# Antibody Fv against a Ktedonobacterales flavoprotein, replacement by replacement

The target is a flavoprotein from Ktedonobacterales, possibly one domain of a longer protein. The binder is an antibody Fv, a heavy variable domain (H:) paired with a light one (L:).

Target: MTEEITKRVIYHIVCAAPPAQDVQAFVHLAQAAGWDVCLIATPHAKSFIDGQYLEQLTGHPVRSEFKPIGTTDIFPKMDAMVIAPMTLNTTTKWAQGHADTLALSQLCKGLGLGLPIVAAPCITGPFSRHPAFSPSIALLREYGVKVLYDPERYPAPQIVPWPSILEALNAAASYGPAASF

Starting binder: VH: DVQLQESGPSLVKPSQTLSLTCSVTGDSISEHYWSWIRKFPGNRLEYMGFVFDDDIIYYNPSLKSRISITRDTSKNQYYLDLNSVTTEDTATYYCANMRRGYWGQGTLVTVSA VL: DIVLTQSPATLSVTPGNSVSLSCRASQSILSSQHWYQQKSHESPRLLIKYATTLASGIPSRFSGSGSGTDFTLSINSVETEDFGMYFCQQPFPANKTFGGGTKLEIK

Residues are numbered sequentially along each chain shown, not by an antibody scheme. Binder residues carry H: or L:, and target residues have no prefix.

## The site

The antibody sits on a mostly helical surface. The heavy chain covers Pro18, Gln21, Ser47, Phe48 and Ile49, a patch that is largely nonpolar with polar groups at its edge. The light chain covers Asp22, Gln24, Ala25, His28, Asp50 and Tyr53, which is more polar. In the starting design, H:Phe50, H:Phe52 and H:Ile56 rest against Phe48, while L:Lys49 forms a salt bridge with Asp50.

All structures and outcomes here are computed, not measured, so real binding may differ. Each trial is compared with the baseline, the best design so far.

## Trial 1: H:Arg99→Leu

This replacement is in CDR-H3, at the heart of the heavy-chain contact. The variant ranks better and becomes the baseline. H:Arg99 hydrogen-bonds to the backbone of Ser47 and Ile49 and also touches Ile49. H:Leu99 gives up those hydrogen bonds and lies against Phe48, Ile49 and Asp50. A likely reason is that a nonpolar side chain suits Phe48 and Ile49 better than a charged one.

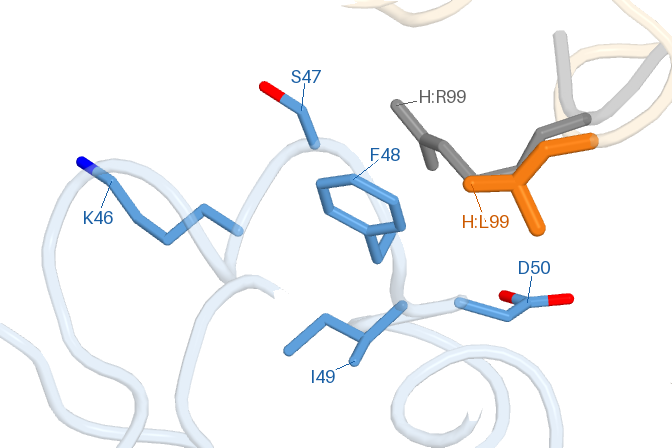
H:Arg99→Leu in close-up, with the old side chain gray, the new one orange, and target residues Lys46, Ser47, Phe48, Ile49 and Asp50 blue. The close-ups each come from a single predicted structure, whose polar contacts are dashed; the text counts only contacts that most of the models share.

## Trial 2: L:Ser31→Lys / L:Lys49→Tyr

One replacement is in CDR-L1, the other in the light-chain framework beside CDR-L2. Predicted binding is far weaker, and the baseline stays. Before the change, L:Ser31 hydrogen-bonds to Gln24 and L:Lys49 pairs with Asp50. The model finds no reliable placement for the variant, so its new contacts cannot be read. Losing the positive partner of Asp50 probably hurts, but the two replacements are not separated.

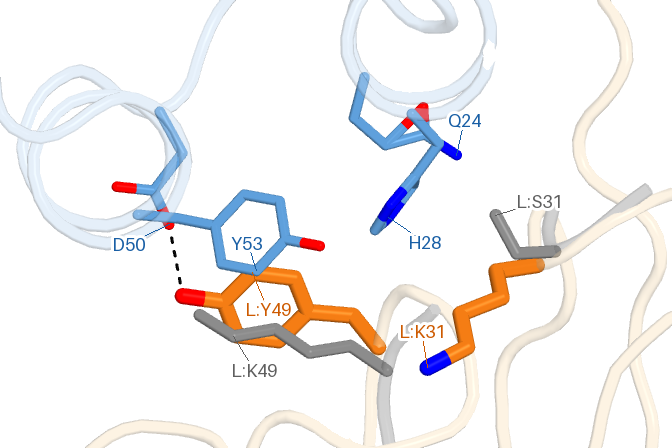
L:Lys49→Tyr and L:Ser31→Lys near target residues Gln24, His28, Asp50 and Tyr53.

## Trial 3: H:Tyr33→Leu / H:Phe52→Tyr / L:Ser31→Tyr / L:Ser32→Ala

Two replacements fall in the heavy chain's CDR-H1 and CDR-H2, and two in CDR-L1. Together they are expected to give a stronger binder, and all four are carried forward. H:Leu33 keeps the contact with Gln21 and Phe48 but loses the tyrosine's hydrogen bond to Gln21. H:Tyr52 stays against Phe48 and gains a hydrogen bond to His44. L:Tyr31 swaps a hydrogen bond to Gln24 for contact with His28, while L:Ala32 drops the serine's hydrogen bonds to Asp22 and Gln24. The new aromatic and polar contacts may outweigh the lost hydrogen bonds, though no single replacement can be credited.

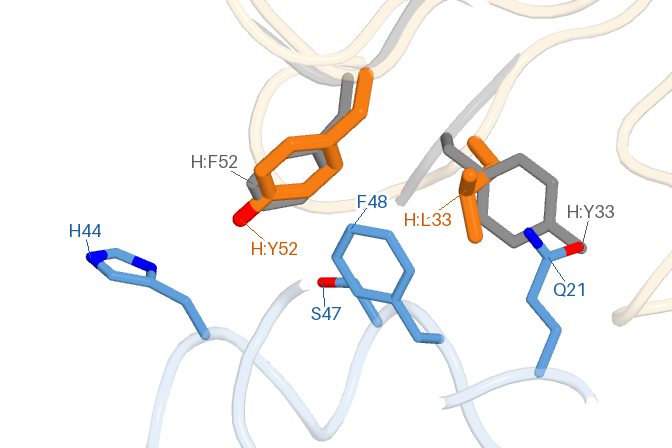
H:Tyr33→Leu and H:Phe52→Tyr beside target residues Gln21, His44, Ser47 and Phe48.

## Trial 4: H:Glu31→Asp / H:Leu33→Ile

Both replacements are in CDR-H1, and both are conservative. The variant ranks level with the baseline, which stays as it was. H:Asp31 keeps the backbone hydrogen bond to Ser47 and adds side-chain hydrogen bonds to His44 and Ser47. H:Ile33 touches Gln21 and Phe48 just as leucine does. The extra hydrogen bonds bring no visible gain in this pairing, and the contacts do not say why.

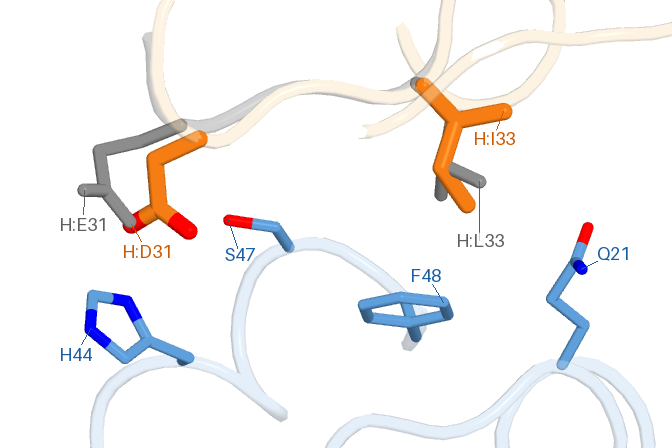
H:Leu33→Ile and H:Glu31→Asp with target residues Gln21, His44, Ser47 and Phe48.

## Trial 5: L:Pro93→Val / L:Asn95→Ser

Both positions are in CDR-L3. The pair is computed to be strongly unfavorable, and the baseline stays. L:Pro93 sits against Pro18, whereas L:Val93 only grazes Asp22. Position 95 has no steady target contact either way. Elsewhere, L:Phe92 shifts from Asp22 to Ala25, and H:Arg100 loses its hydrogen bond to the backbone of Lys46. Lost contact at position 93 may contribute, but the disturbance is wider than one side chain.

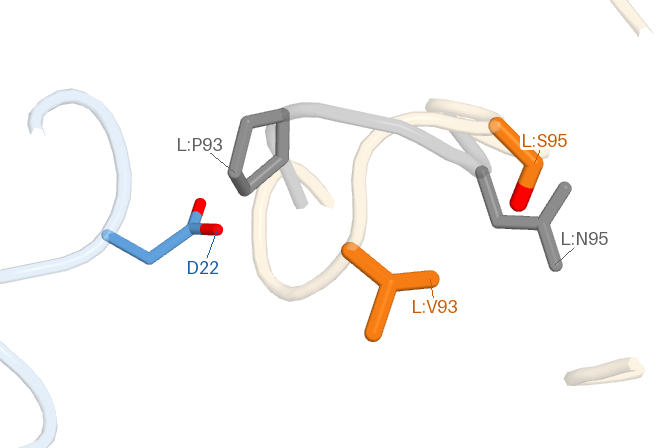
L:Pro93→Val and L:Asn95→Ser near target residue Asp22, with the old binder laid onto the new pose.

## Trial 6: H:Tyr52→Leu

This single replacement in CDR-H2 tests the tyrosine introduced earlier. Predicted binding is far weaker, so tyrosine remains in the baseline. H:Tyr52 hydrogen-bonds to His44 and lies against Ser47 and Phe48, while H:Leu52 reaches only Phe48. Leucine has neither an aromatic ring nor a hydroxyl, which probably explains the loss.

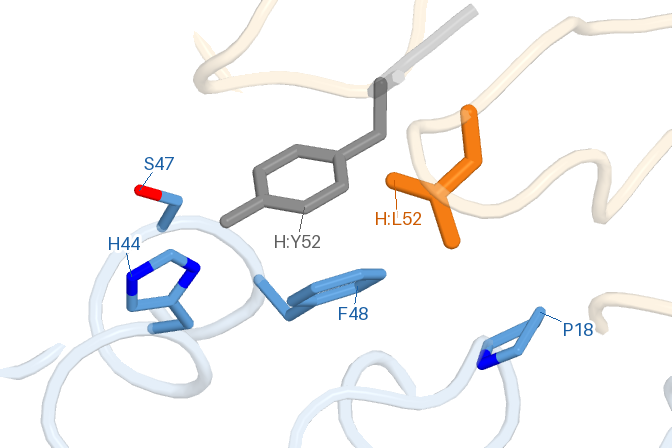
H:Tyr52→Leu among target residues Pro18, His44, Ser47 and Phe48.

## Trial 7: H:Glu31→Asp / L:Ala94→Leu

H:Glu31→Asp returns, now paired with a larger side chain in CDR-L3. The variant ranks better, and both replacements join the baseline. H:Asp31 again hydrogen-bonds to His44 and Ser47, keeps its backbone hydrogen bond to Ser47, and also touches His44. L:Ala94 only brushes Pro157, while L:Leu94 fills in against Pro18 and Pro157. The added nonpolar contact is a plausible source of the gain, but the trial does not isolate it from H:Asp31.

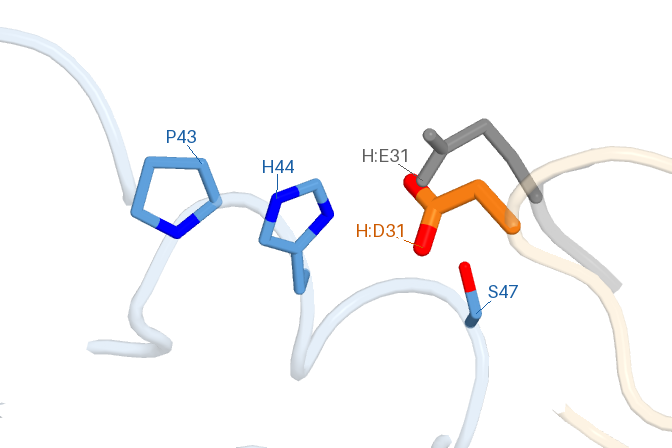
H:Glu31→Asp near target residues Pro43, His44 and Ser47.

## Trial 8: L:Pro93→Met

This replacement puts a longer, flexible side chain in CDR-L3. It makes no clear difference to the ranking, and proline stays. L:Pro93 touches Pro19, Gln21 and Asp22, with a backbone hydrogen bond to Gln21. L:Met93 touches Pro18, Pro19, Gln21 and Pro157, and its backbone hydrogen bond moves to Asp22. One set of mostly nonpolar contacts seems to stand in for the other.

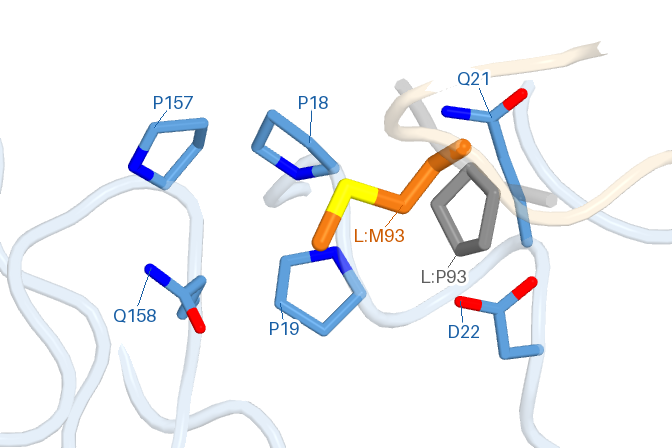
L:Pro93→Met against target residues Pro18, Pro19, Gln21, Asp22, Pro157 and Gln158.

## Trial 9: H:Leu33→Met

Another nonpolar side chain is tried in CDR-H1. The outcome is about even, and leucine is kept. Both side chains rest on Gln21 and Phe48, so similar contact probably explains the similar ranking.

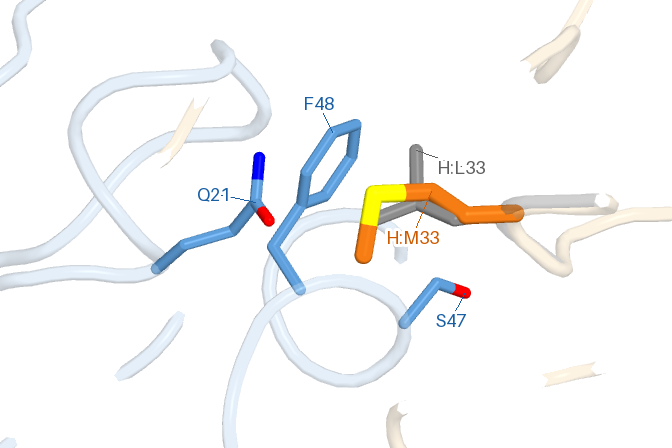
H:Leu33→Met beside target residues Gln21, Ser47 and Phe48.

## Trial 10: L:Ala32→Leu / L:Pro93→Gly

One light-chain side chain grows in CDR-L1 while another is removed in CDR-L3. The variant ranks worse, and the baseline is unchanged. L:Leu32 gains contact with Gln24 and Ala25, where alanine hardly reaches the target. L:Gly93 loses the proline's contacts with Pro19, Gln21 and Asp22, keeping only a backbone hydrogen bond, now to Asp22. H:Asp31 also loses its side-chain contacts with His44 and Ser47. The missing side chain at position 93 may matter, but the effects are mixed together.

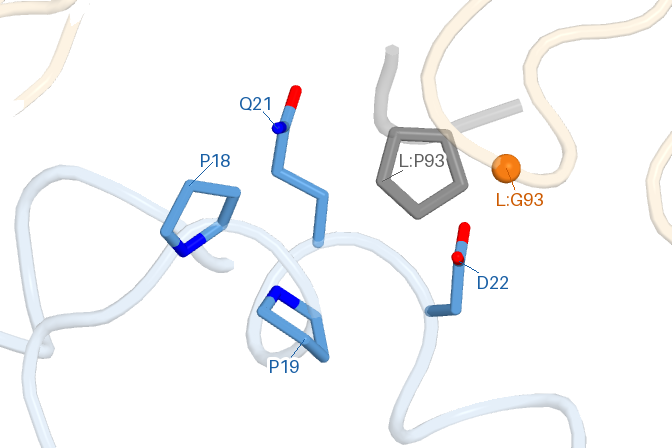
L:Pro93→Gly near target residues Pro18, Pro19, Gln21 and Asp22.

## Trial 11: H:Phe50→Leu / H:Asp55→Asn / L:Tyr50→Arg / L:Leu94→Ile

Two replacements are in CDR-H2, one in CDR-L2 and one in CDR-L3. The set is expected to be a far weaker binder and is dropped. In the baseline, H:Phe50 touches Pro18, L:Tyr50 touches Gln24 and Tyr53, and L:Leu94 touches Pro18 and Pro157, while H:Asp55 hardly reaches the target. No dependable pose emerges for the variant, so the blame cannot be divided.

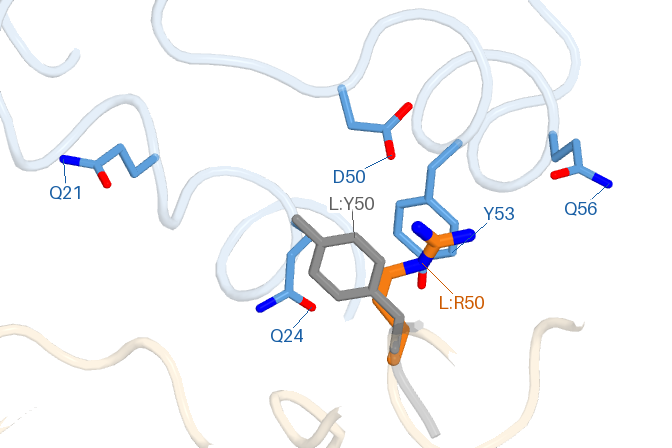
L:Tyr50→Arg near target residues Gln21, Gln24, Asp50, Tyr53 and Gln56, with the variant laid onto the earlier design's pose.

## Trial 12: H:Tyr52→Phe / L:Leu94→Ala

These replacements restore the starting residues at both positions. Predicted binding is weaker, and the baseline holds. H:Phe52 touches His44, Ser47 and Phe48, more residues than the tyrosine does here. L:Ala94, by contrast, barely meets Pro157 and Gln158, losing leucine's firmer contact with Pro18 and Pro157. That lost nonpolar contact is the likelier cause, though not a proven one.

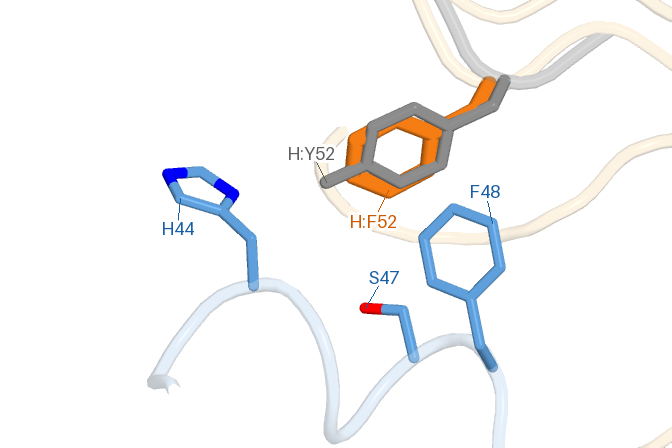
H:Tyr52→Phe with target residues His44, Ser47 and Phe48.

## Trial 13: H:His32→Tyr

This CDR-H1 position lies next to H:Asp31. The ranking is essentially unchanged, and histidine stays. H:Tyr32 gains contact with Ser47 and a backbone hydrogen bond to it, where histidine hardly touches. Meanwhile H:Asp31 loses its contacts with His44 and its own backbone hydrogen bond to Ser47. Gains and losses appear to cancel.

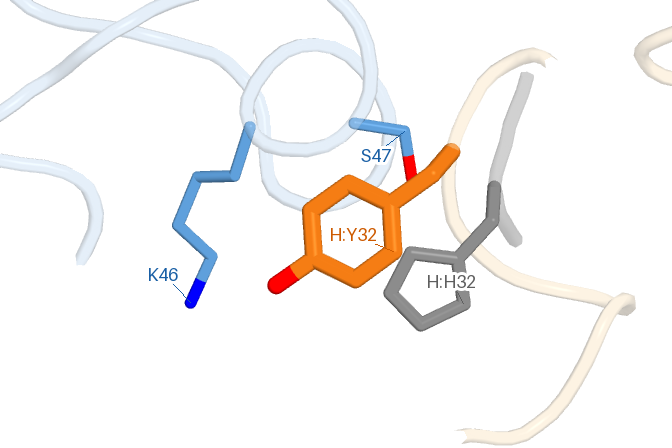
H:His32→Tyr near target residues Lys46 and Ser47.

## Trial 14: L:Tyr50→Leu / L:Pro93→Lys

CDR-L2 loses an aromatic residue while CDR-L3 gains a positive charge. The pair ranks far worse, and the baseline stays. L:Tyr50 contacts Gln24 and Tyr53, and L:Pro93 contacts Pro19, Gln21 and Asp22. The variant has no trustworthy pose, so the contacts cannot show which replacement does the damage.

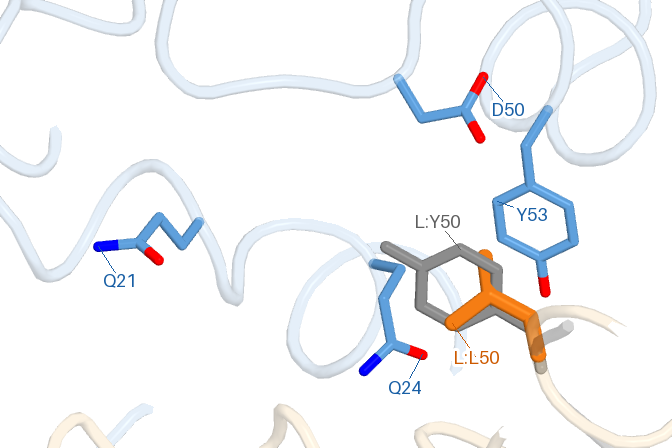
L:Tyr50→Leu near target residues Gln21, Gln24, Asp50 and Tyr53, with the variant laid onto the earlier design's pose.

## Trial 15: L:Tyr31→Lys / L:Tyr50→His

Both light-chain tyrosines, in CDR-L1 and CDR-L2, are replaced. The result is computed to be unfavorable, and both tyrosines stay. L:Lys31 hardly touches His28, which the tyrosine covers, while L:His50 still meets Gln24 and Tyr53. Losing the aromatic contact with His28 is a reasonable explanation, but the pair is not separated.

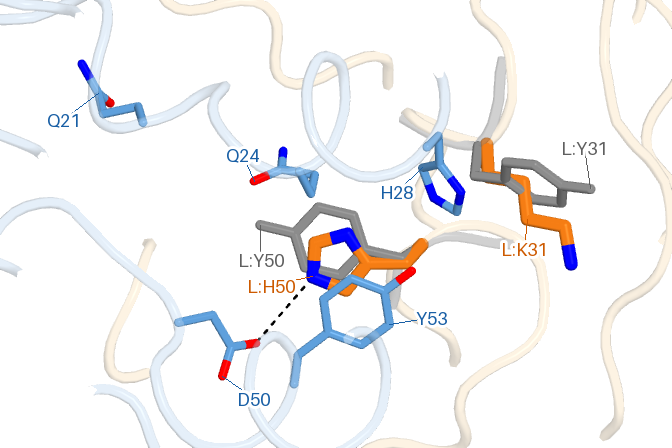
L:Tyr50→His and L:Tyr31→Lys near target residues Gln21, Gln24, His28, Asp50 and Tyr53.

## Trial 16: H:Tyr52→Phe / L:Ala32→Gly / L:Tyr50→Phe / L:Thr53→Ile

One replacement is in CDR-H2 and three are in the light chain. The variant ranks worse and is not adopted. H:Phe52 and L:Phe50 keep their aromatic contacts, L:Ile53 still touches Tyr53, and L:Gly32 has no steady contact. L:Tyr31 turns from His28 to Asp22, and L:Pro93 loses Pro19. Two hydroxyls disappear with the tyrosines, but the contacts do not single out a cause.

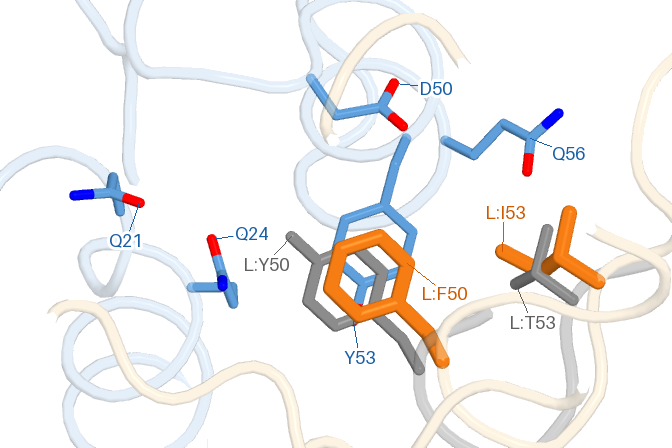
L:Tyr50→Phe and L:Thr53→Ile near target residues Gln21, Gln24, Asp50, Tyr53 and Gln56.

## The final design

The best design overall is the one from Trial 7, and it ranks far better than the start. It carries H:Glu31→Asp, H:Tyr33→Leu, H:Phe52→Tyr, H:Arg99→Leu, L:Ser31→Tyr, L:Ser32→Ala and L:Ala94→Leu.

Final binder: VH: DVQLQESGPSLVKPSQTLSLTCSVTGDSISDHLWSWIRKFPGNRLEYMGFVYDDDIIYYNPSLKSRISITRDTSKNQYYLDLNSVTTEDTATYYCANMLRGYWGQGTLVTVSA VL: DIVLTQSPATLSVTPGNSVSLSCRASQSILYAQHWYQQKSHESPRLLIKYATTLASGIPSRFSGSGSGTDFTLSINSVETEDFGMYFCQQPFPLNKTFGGGTKLEIK

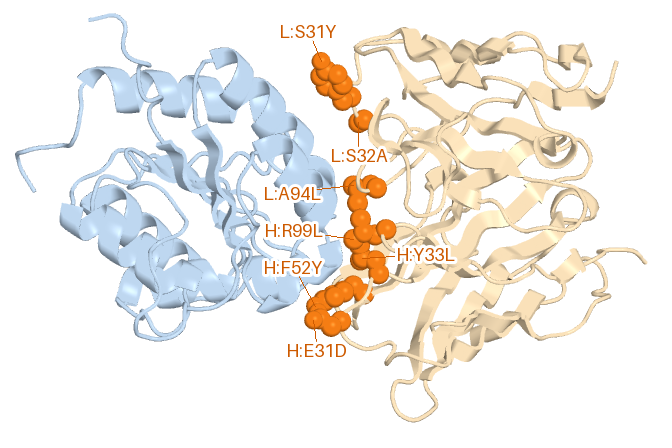
The whole final complex, with the target pale blue, the binder pale orange, and side chains that differ from the start as orange spheres.

## What this target wants from a binder

The predictions favor a nonpolar heavy-chain center facing Phe48. Leucine at H:99 is the clearest case, since it was tested alone. H:33 accepts leucine or methionine equally, and isoleucine also held level in a pair. At H:52, tyrosine is clearly favored over leucine. Phenylalanine appears only in losing combinations, so the value of the hydroxyl is still uncertain. Aspartate at H:31 can reach His44 and Ser47, but its own contribution is unproven.

On the light chain, the predictions favor keeping L:Lys49 opposite Asp50 and tyrosine at L:31 beside His28. They also favor tyrosine at L:50, where arginine, leucine, histidine and phenylalanine all came in losing combinations. L:94 seems to want leucine, to fill the space by Pro18 and Pro157. L:93 takes proline or methionine, while valine, glycine and lysine there all came with losses.

What to avoid, with less certainty where replacements came together, is trimming the nonpolar contacts around Pro18 and Phe48, removing the positive charge facing Asp50, or giving up the light-chain tyrosines.